# Minibinder mutations against a Terrabacteria NUDIX hydrolase

The target was a NUDIX hydrolase from the Terrabacteria group.

Target sequence: MSAGSTETVNSNHIDDSPRARCVASVLIKGDRVLLVKRQPHRRVYPDLWDLPGGHIEGNESPEEALRREAREELGIDVEEYHELGTVLDPVEPADIIVFAITTWHGEPTNAAPDEHSEIDWFTQGKLPESAALDCYRKEVTETLTAART

Starting binder: RYYINKEDIQNGDFEKFKEYMQFYIDEGFSYRIAEAFLLYKEDYLSDEQKEVIEDVIAILKEKENQ

Predicted structure:
Amino acid sequence: MSAGSTETVNSNHIDDSPRARCVASVLIKGDRVLLVKRQPHRRVYPDLWDLPGGHIEGNESPEEALRREAREELGIDVEEYHELGTVLDPVEPADIIVFAITTWHGEPTNAAPDEHSEIDWFTQGKLPESAALDCYRKEVTETLTAART
Amino acid sequence: RYYINKEDIQNGDFEKFKEYMQFYIDEGFSYRIAEAFLLYKEDYLSDEQKEVIEDVIAILKEKENQ
């Protein structure tokens, strides 16, 4: 096969290949966080609830990726945010920079329906049991707790 | 060391694979994440490797149930 490009990202490469770099958004409104449900055809974590987000592309900063993903997936413009930390999803694999978003312009909608089947708001007690959430579940729950106080 | 590539799974040292699976236990990943690894890498995994992952899943489930 002549198409074996050296630029193809092989998610199973560990030692000499960088892990994917991603951002994820914890949008907080009152006592609720916004989740997106991954389409069943998605390669990783199909049909599971997850945080909005995606890969950092090209030369963009994490903050630029955060804003781009929020526009692409939710149709909003991020206003106030802060970094919660970086977590590892070992399955992707990916290093994921997690942000809390506390204010934005616009009303969140499912703006990327080819990637997500739905979006919805969840309280802490109703967070789904989802492998996609597990690597940053602590960040989500701590942010929800802090928002109530 | 906190993930394993396809070459290591298919052609690599079984000891390296076991070390990688021990990393899951040491870091305390959820059992659901370990299940996802098994599902996604199924086509690359030998029967022996699947047994190791299943043992890891059981250990992680026990930790969460406690």
């Amino acid at each position: 096969m002549s198409a074996g490009s050296t630029e193809t990202v092989n998610s199973n490469h560990i030692d000499d290949s960088p892990r994917a770099r991603c951002v994820a958004s914890v949008l907080i409104k009152g006592d609720r966080v916004l989740l997106v449900k991954r389409q069943p055809h998605r390669r990783v974590y199909p049909d599971l609830w997850d945080l909005p987000g995606g890969h950092i592309e090209g030369n963009e900063s994490p903050e630029e990726a955060l804003r781009r993903e929020a526009r692409e997936e939710l149709g909003i413009d991020v206003e106030e945010y802060h970094e919660l930390g970086t977590v590892l999803d070992p399955v992707e694999p990916a290093d994921i920079i997690v942000f809390a978003i506390t204010t934005w312009h616009g009303e969140p909608t499912n703006a990327a329906p080819d990637e997500h089947s739905e979006i919805d708001w969840f309280t802490q007690g109703k967070l789904p049991e989802s492998a996609a959430l597990d690597c940053y579940r602590k960040e989500v729950t701590e942010t929800l707790t802090a928002a109530r106080t | 060391r906190y993930y394993i590539n396809k070459e290591d799974i298919q052609n690599g040292d079984f000891e390296k694979f076991k070390e990688y699976m021990q990393f899951y236990i040491d870091e305390g990943f959820s059992y659901r994440i370990a299940e996802a690894f098994l599902l996604y890498k199924e086509d690359y995994l030998s029967d022996e490797q699947k047994e190791v992952i299943e043992d890891v899943i059981a250990i992680l489930k026990e930790k969460e149930n406690q």

All structures and binding changes described here came from computational prediction, not from experiment.

## K63R

The K63R mutation gave a predicted gain and made this mutant the current lead. Neither lysine nor arginine at this helix 4 position kept steady contact with the target, so local chemistry did not explain the result. The binder shifted: its Y3 reached target P18, its F37 met target V91, and its Y24 hydrogen-bonded to the target P90 backbone, while its Y40 left target P46.

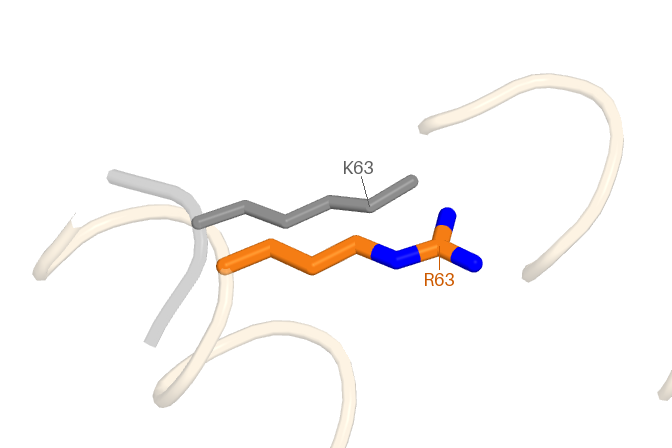
Binder mutation K63R, with no target residue near enough to draw; close-ups show the old side chain in gray, the new one in orange and target residues in blue. The close-ups each come from a single predicted structure, whose polar contacts are dashed; the text counts only contacts that most of the models share.

## Y2R and Y40K

Together, Y2R and Y40K were predicted to destabilize the complex severely, and the pair was dropped. Binder Y2, in the N-terminal loop, had made no lasting contact, whereas Y40 in helix 3 had rested against target R43, V44 and V91. The mutant could not be placed reliably on the target. Losing the ring at position 40 was a plausible cause, though this pair alone could not establish it.

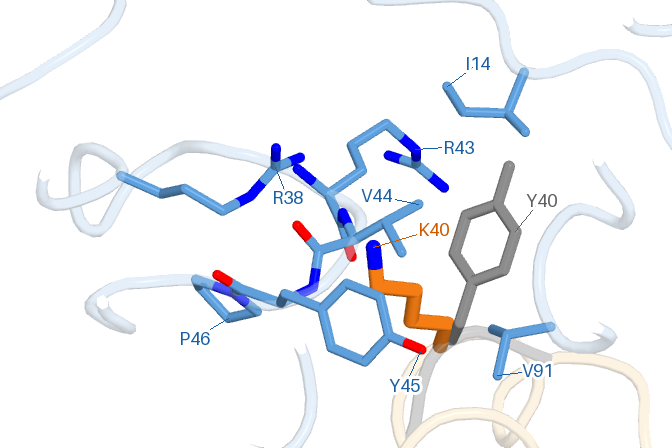
Y40K, overlaid on the earlier design's pose, with target R43, V44, Y45, P46 and V91 among its neighbours.

## Y2R, F29V and I33V

The combination of Y2R, F29V and I33V was expected to help, and it became the current lead, retaining K63R. Where binder Y2 had been idle, R2 lay against target L88 and formed a salt bridge with target D95. Arginine suits such a site, with a long stem for the leucine and a positive tip for the aspartate.

In the loop before helix 3, binder F29 had covered target L88 and P90, and V29 kept only P90. In helix 3, binder V33 also kept P90, but exchanged target D134 and C135 for A131. The binder moved, bringing its Y3 onto target L88 and A94 and into a hydrogen bond with the target A20 backbone, while its Y20 and Y24 lost their hydrogen bonds to the target P90 backbone.

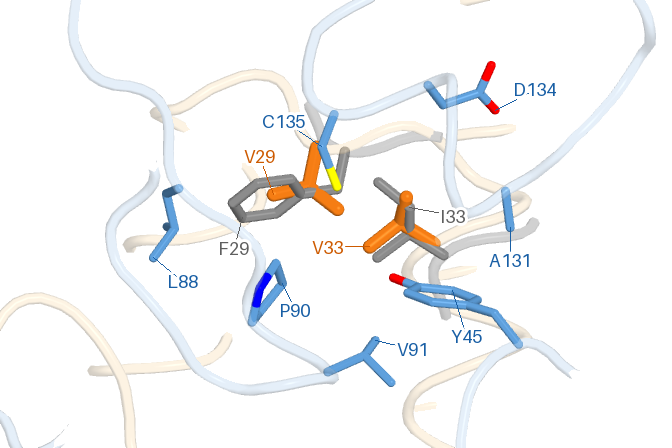
I33V and F29V near target Y45, L88, P90, V91, A131, D134 and C135.

## Y40K

On its own, Y40K produced a large predicted loss and was not kept. In the current lead, binder Y40 sat against target Y45, P46 and V91; with lysine, no dependable binding arrangement emerged. A flexible, charged chain probably could not replace a broad ring on this largely nonpolar patch. This mutation could also have accounted for the earlier loss alongside Y2R.

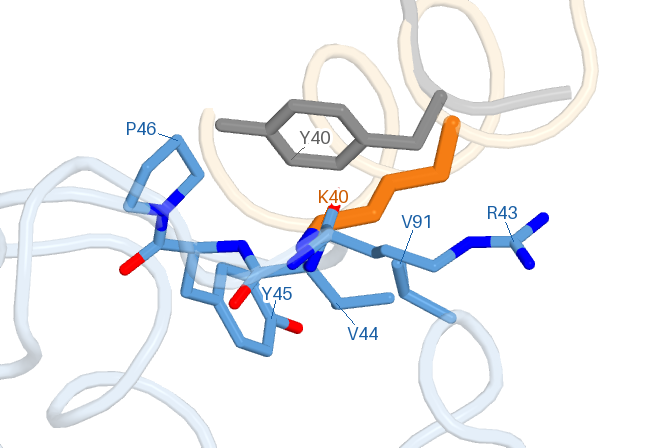
Y40K, superimposed on the earlier design's pose, beside target R43, V44, Y45, P46 and V91.

## A36V

A36V was predicted to be harmful, so alanine stayed. At this helix 3 position, both residues touched target Y45 and V91. The differences lay nearby: binder Y40 left target Y45 and P46 for R43, and binder F37 picked up target V91. The bulkier valine may have crowded a snug site and displaced the tyrosine one turn along the helix.

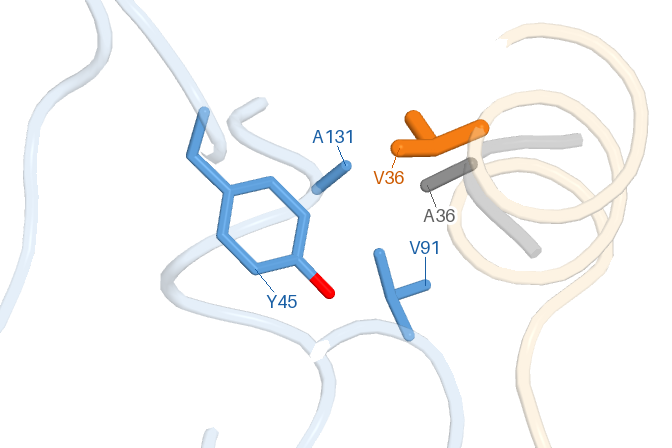
A36V with target Y45, V91 and A131.

## F37W

The predicted effect of F37W was strongly negative, and the current lead stood. Binder F37, in helix 3, had leaned on target P90, a favorable meeting of aromatic and proline rings. The tryptophan mutant had no trustworthy placement, suggesting that the larger ring system did not fit the same space.

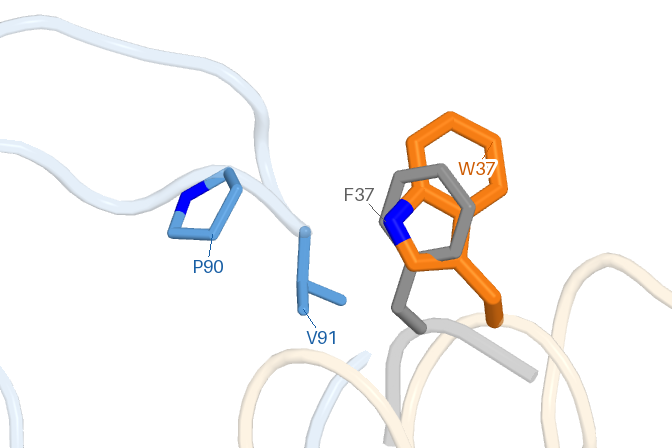
F37W, laid over the earlier design's pose, near target P90 and V91.

## Y40Q

Y40Q was expected to hurt binding badly and was set aside. Of the target residues that binder Y40 had covered, glutamine kept V91 but lost Y45 and P46. As the binder shifted, its K41 came off target V91 and its Y3 lost the hydrogen bond to target A20. Since a neutral replacement also fared poorly, the missing ring seemed a better explanation than charge alone.

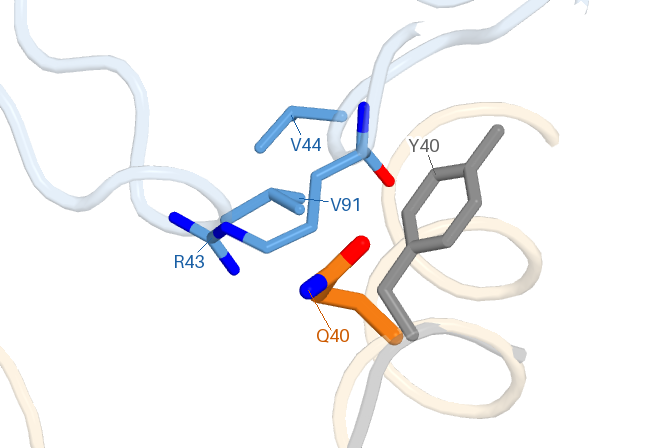
Y40Q, with the old binder laid onto the new pose, beside target R43, V44 and V91.

## R1Q, R32N and F37K

A large predicted loss followed R1Q, R32N and F37K, and none was carried forward. The binder's terminal R1 had only grazed target D15, S17 and P18. In helix 3, its R32 had touched target A131 and formed a salt bridge with D134, though close to the like-charged R137, and its F37 had covered target P90. The mutant's position was uncertain. Removing the salt bridge or the ring could each have mattered.

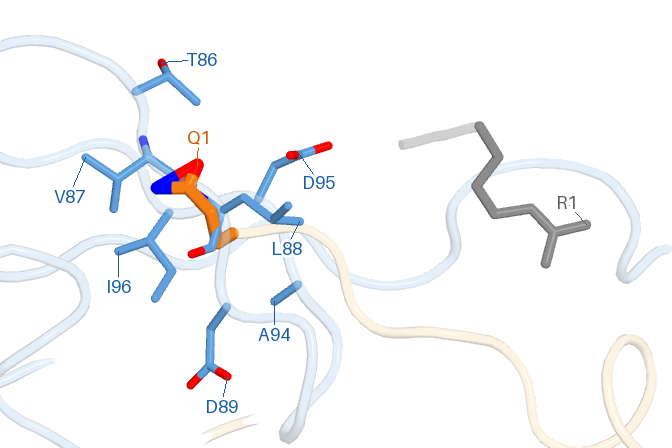
R1Q, overlaid on the earlier design's pose, near target T86, V87, L88, D89, A94, D95 and I96.

## F37L

F37L was predicted to destabilize the complex greatly, so phenylalanine remained. Leucine preserved the nonpolar character of the binder residue facing target P90, yet no reliable complex was modelled. Taken with the tryptophan result, this suggested that the site needed the size and flat shape of a phenyl ring.

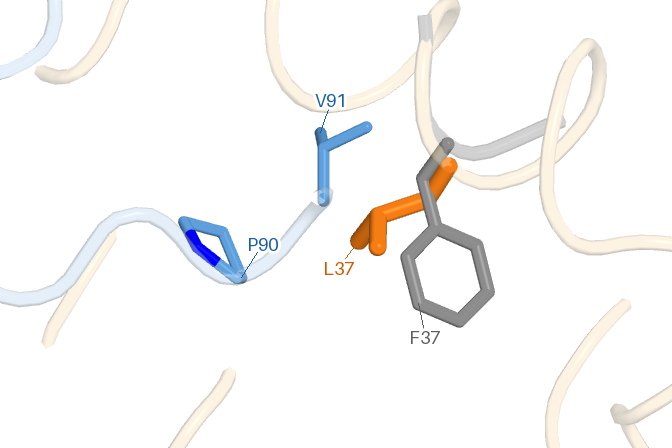
F37L beside target P90 and V91.

## R2Y

Reverting position 2 with R2Y had a strongly negative predicted effect, and arginine was retained. Tyrosine could not make the salt bridge to target D95 and only brushed target L88. The binder shifted, its Y3 leaving target A20 and A94 for R19 and its Y24 leaving target L88. This isolated the value of R2 in the current lead, although it did not show what the accompanying valines contributed.

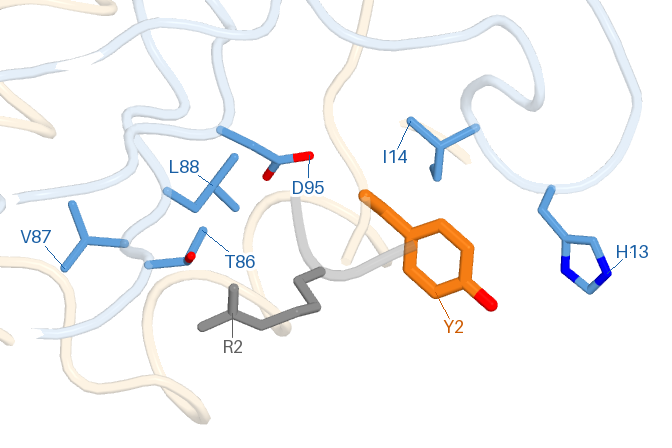
R2Y with target H13, I14, T86, V87, L88 and D95.

## N5R and V33F

N5R with V33F was predicted to be very harmful, and both were discarded. Binder N5, in the N-terminal loop, had made only marginal contact with target D15, while binder V33 had nestled against target P90 and A131. The mutant could not be positioned with confidence. Phenylalanine may have overfilled a site that had accommodated valine and isoleucine, but N5R could not be excluded as a cause.

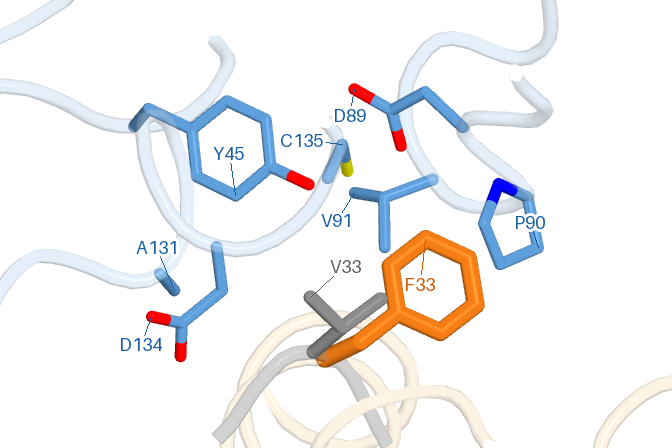
V33F, superimposed on the earlier design's pose, among target Y45, D89, P90, V91, A131, D134 and C135.

## F23Y

F23Y brought a large predicted loss and was not adopted. Binder F23, in helix 2, had only skimmed target L88, and tyrosine held no steady contact. The binder moved, breaking the salt bridge between its R2 and target D95 and pulling its Y3 away from target A20 and A94. The faint original contact did not explain why an added hydroxyl mattered so much.

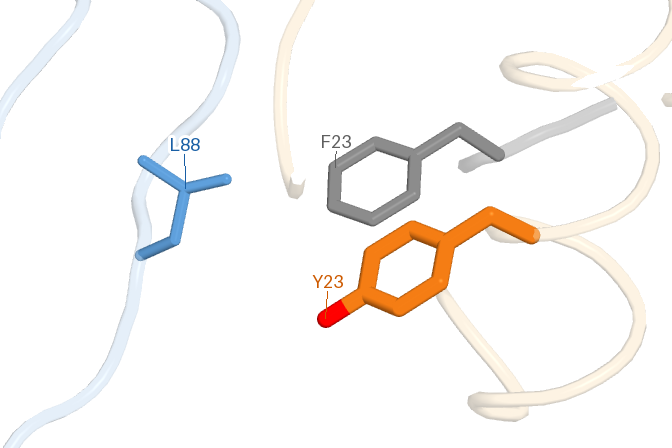
F23Y near target L88.

## R2Y and A36I

Combining R2Y and A36I was expected to hurt considerably, leaving the current lead unchanged. Binder R2 had engaged target L88 and D95, and binder A36 had fitted against target Y45 and V91. No convincing placement was found for the mutant. Isoleucine may have crowded its site as valine seemed to, but R2Y alone had already caused a large predicted loss.

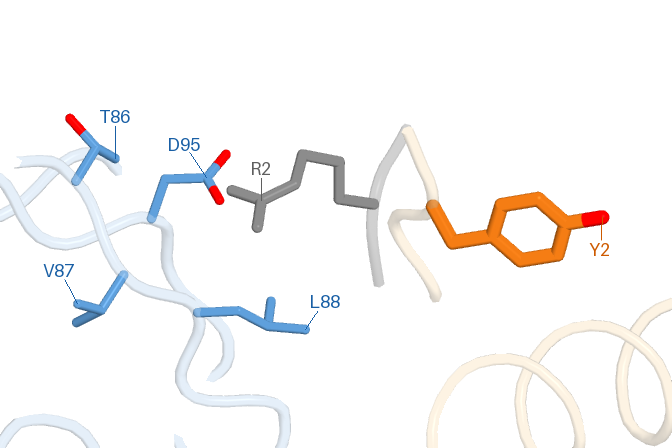
R2Y, laid over the earlier design's pose, near target T86, V87, L88 and D95.

## F37W and K41N

The predicted effect of F37W with K41N was sharply negative, and neither was kept. Binder W37 lay on target V91 instead of P90. Further along helix 3, binder K41 had both touched target V91 and hydrogen-bonded to its backbone; the shorter asparagine did neither. The binder shifted and its R2 lost target L88 and D95, despite new contacts from its R1 and Y3 to target R19. Since F37W was already unfavorable alone, the cost of K41N remained unclear.

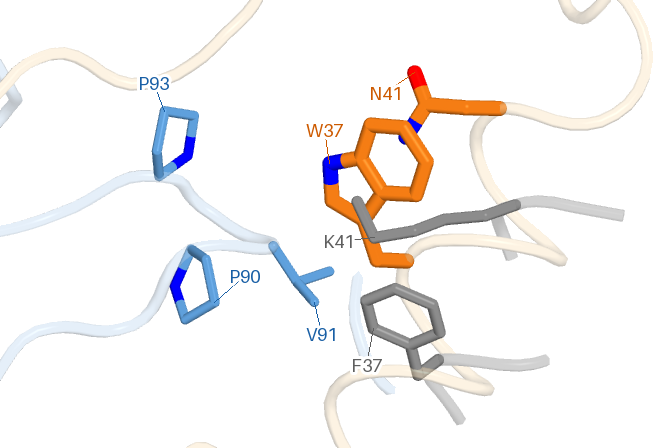
F37W and K41N with target P90, V91 and P93.

## E7R, F23V and R32M

E7R, F23V and R32M together were predicted to destabilize the complex markedly and were dropped. Binder E7, in helix 1, had no stable partner on the target, and binder F23 had little contact. Binder R32 had formed a salt bridge with target D134, which methionine could not do. With the mutant's placement unresolved, that lost charge pair was only one possible explanation.

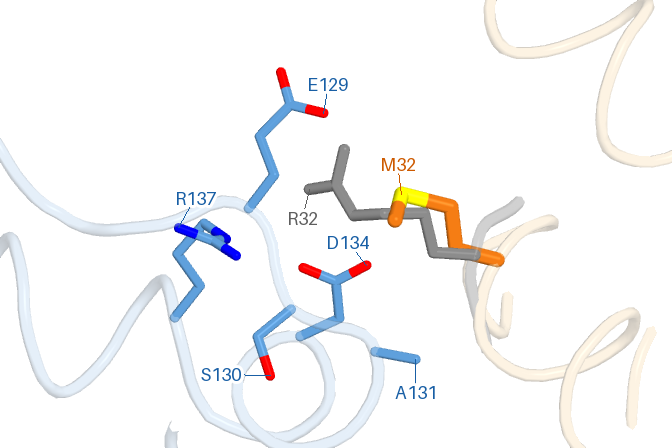
R32M near target E129, S130, A131, D134 and R137.

## D13S and N65A

D13S and N65A yielded a large predicted gain, making this mutant the current lead. Neither binder position, 13 in a loop or 65 in helix 4, touched the target steadily before or after. Elsewhere, binder R2 gained target D16, S17 and P18, while binder Y3 lost its hydrogen bond to target A20 and binder Y40 left target V91. Removing a negative charge might have eased the approach of the target's acidic N-terminal loop, but the contacts offered no direct explanation, and neither mutation was tried alone.

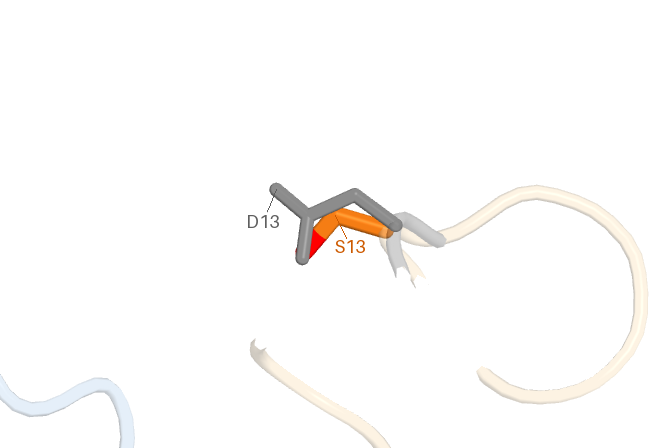
D13S, with the old binder laid onto the new pose and no target residue close enough to draw.

## E19N and F23M

E19N with F23M was predicted to be highly harmful, so the current lead was retained. Both helix 2 positions had by now engaged the target's N-terminal loop: binder E19 touched and hydrogen-bonded to target H13, and binder F23 lay against target I14 and D16. Neither replacement held on. The binder shifted, its R2 losing target D16, S17 and P18 even as its Y40 regained target V91. A shorter polar chain and a missing ring may both have loosened the grip on this loop.

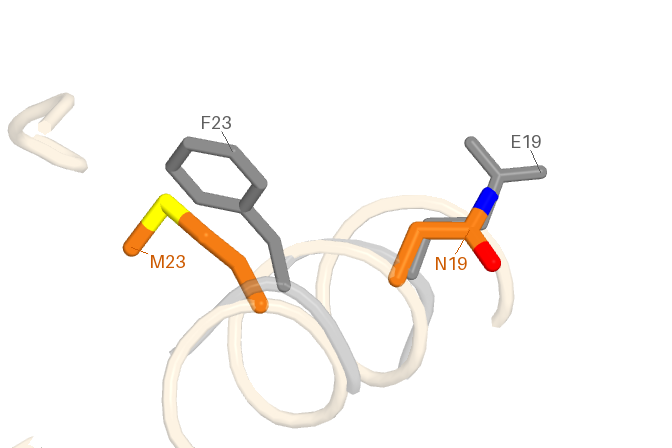
E19N and F23M, with the old binder laid onto the new pose and no target residue within drawing range.

## F23I, A36S and Y40M

F23I, A36S and Y40M gave a large predicted loss and were not carried forward. Binder F23 had contacted target I14 and D16, binder A36 target Y45 and V91, and binder Y40 target V44, Y45 and P46. The mutant had no reliable position on the target. It removed aromatic rings from separate patches and put a hydroxyl against a largely nonpolar surface, so no single cause could be assigned.

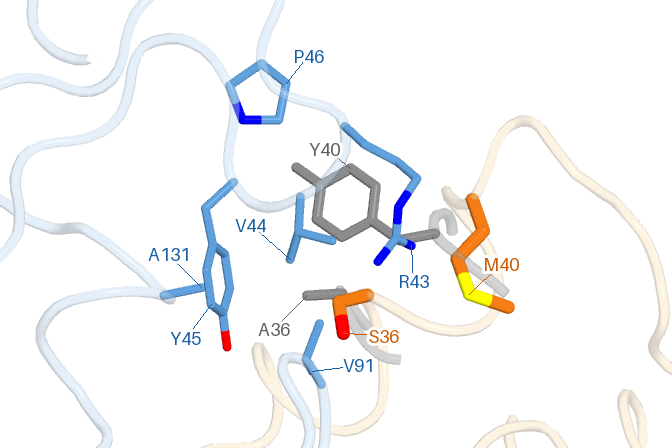
Y40M and A36S, overlaid on the earlier design's pose, with target R43, V44, Y45, P46, V91 and A131.

## The final design

The best design carried Y2R, D13S, F29V, I33V, K63R and N65A. It showed a large predicted gain over the start, with a confidently modelled interface.

Final binder: RRYINKEDIQNGSFEKFKEYMQFYIDEGVSYRVAEAFLLYKEDYLSDEQKEVIEDVIAILKEREAQ

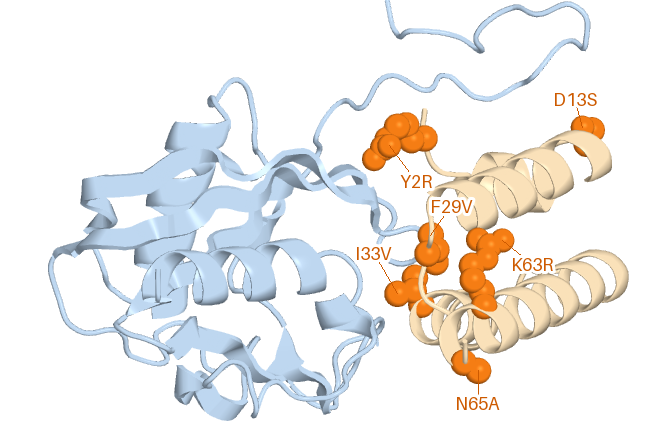
The whole final complex, with the target in pale blue, the binder in pale orange and side chains that differ from the start as orange spheres.

## What the predictions favored against this target

The predictions favored a nonpolar binder face around target L88, P90 and V91, formed by binder Y3, Y24, V29, V33, A36 and F37. Position 37 favored phenylalanine over both leucine and tryptophan, and position 36 favored the small alanine over valine. Valines at 29 and 33 were compatible with this face, though never tested separately. Binder position 40 favored tyrosine against target V44, Y45 and P46.

Polar contacts bordered this face. The best supported was binder R2, paired with target D95. Binder S30 and R32 engaged target D134, binder K41 reached the target V91 backbone, and binder E19 bonded to target H13, but none of these was mutated alone. Binder position 23, which ended up against target I14 and D16, favored phenylalanine in every comparison.

The predictions argued against replacing the ring at binder position 40 with a flexible chain, adding bulk at 36, reshaping 37, or giving up the arginine at 2. Mutations away from the interface also produced predicted gains, but without a clear mechanism they offered no general side-chain rule.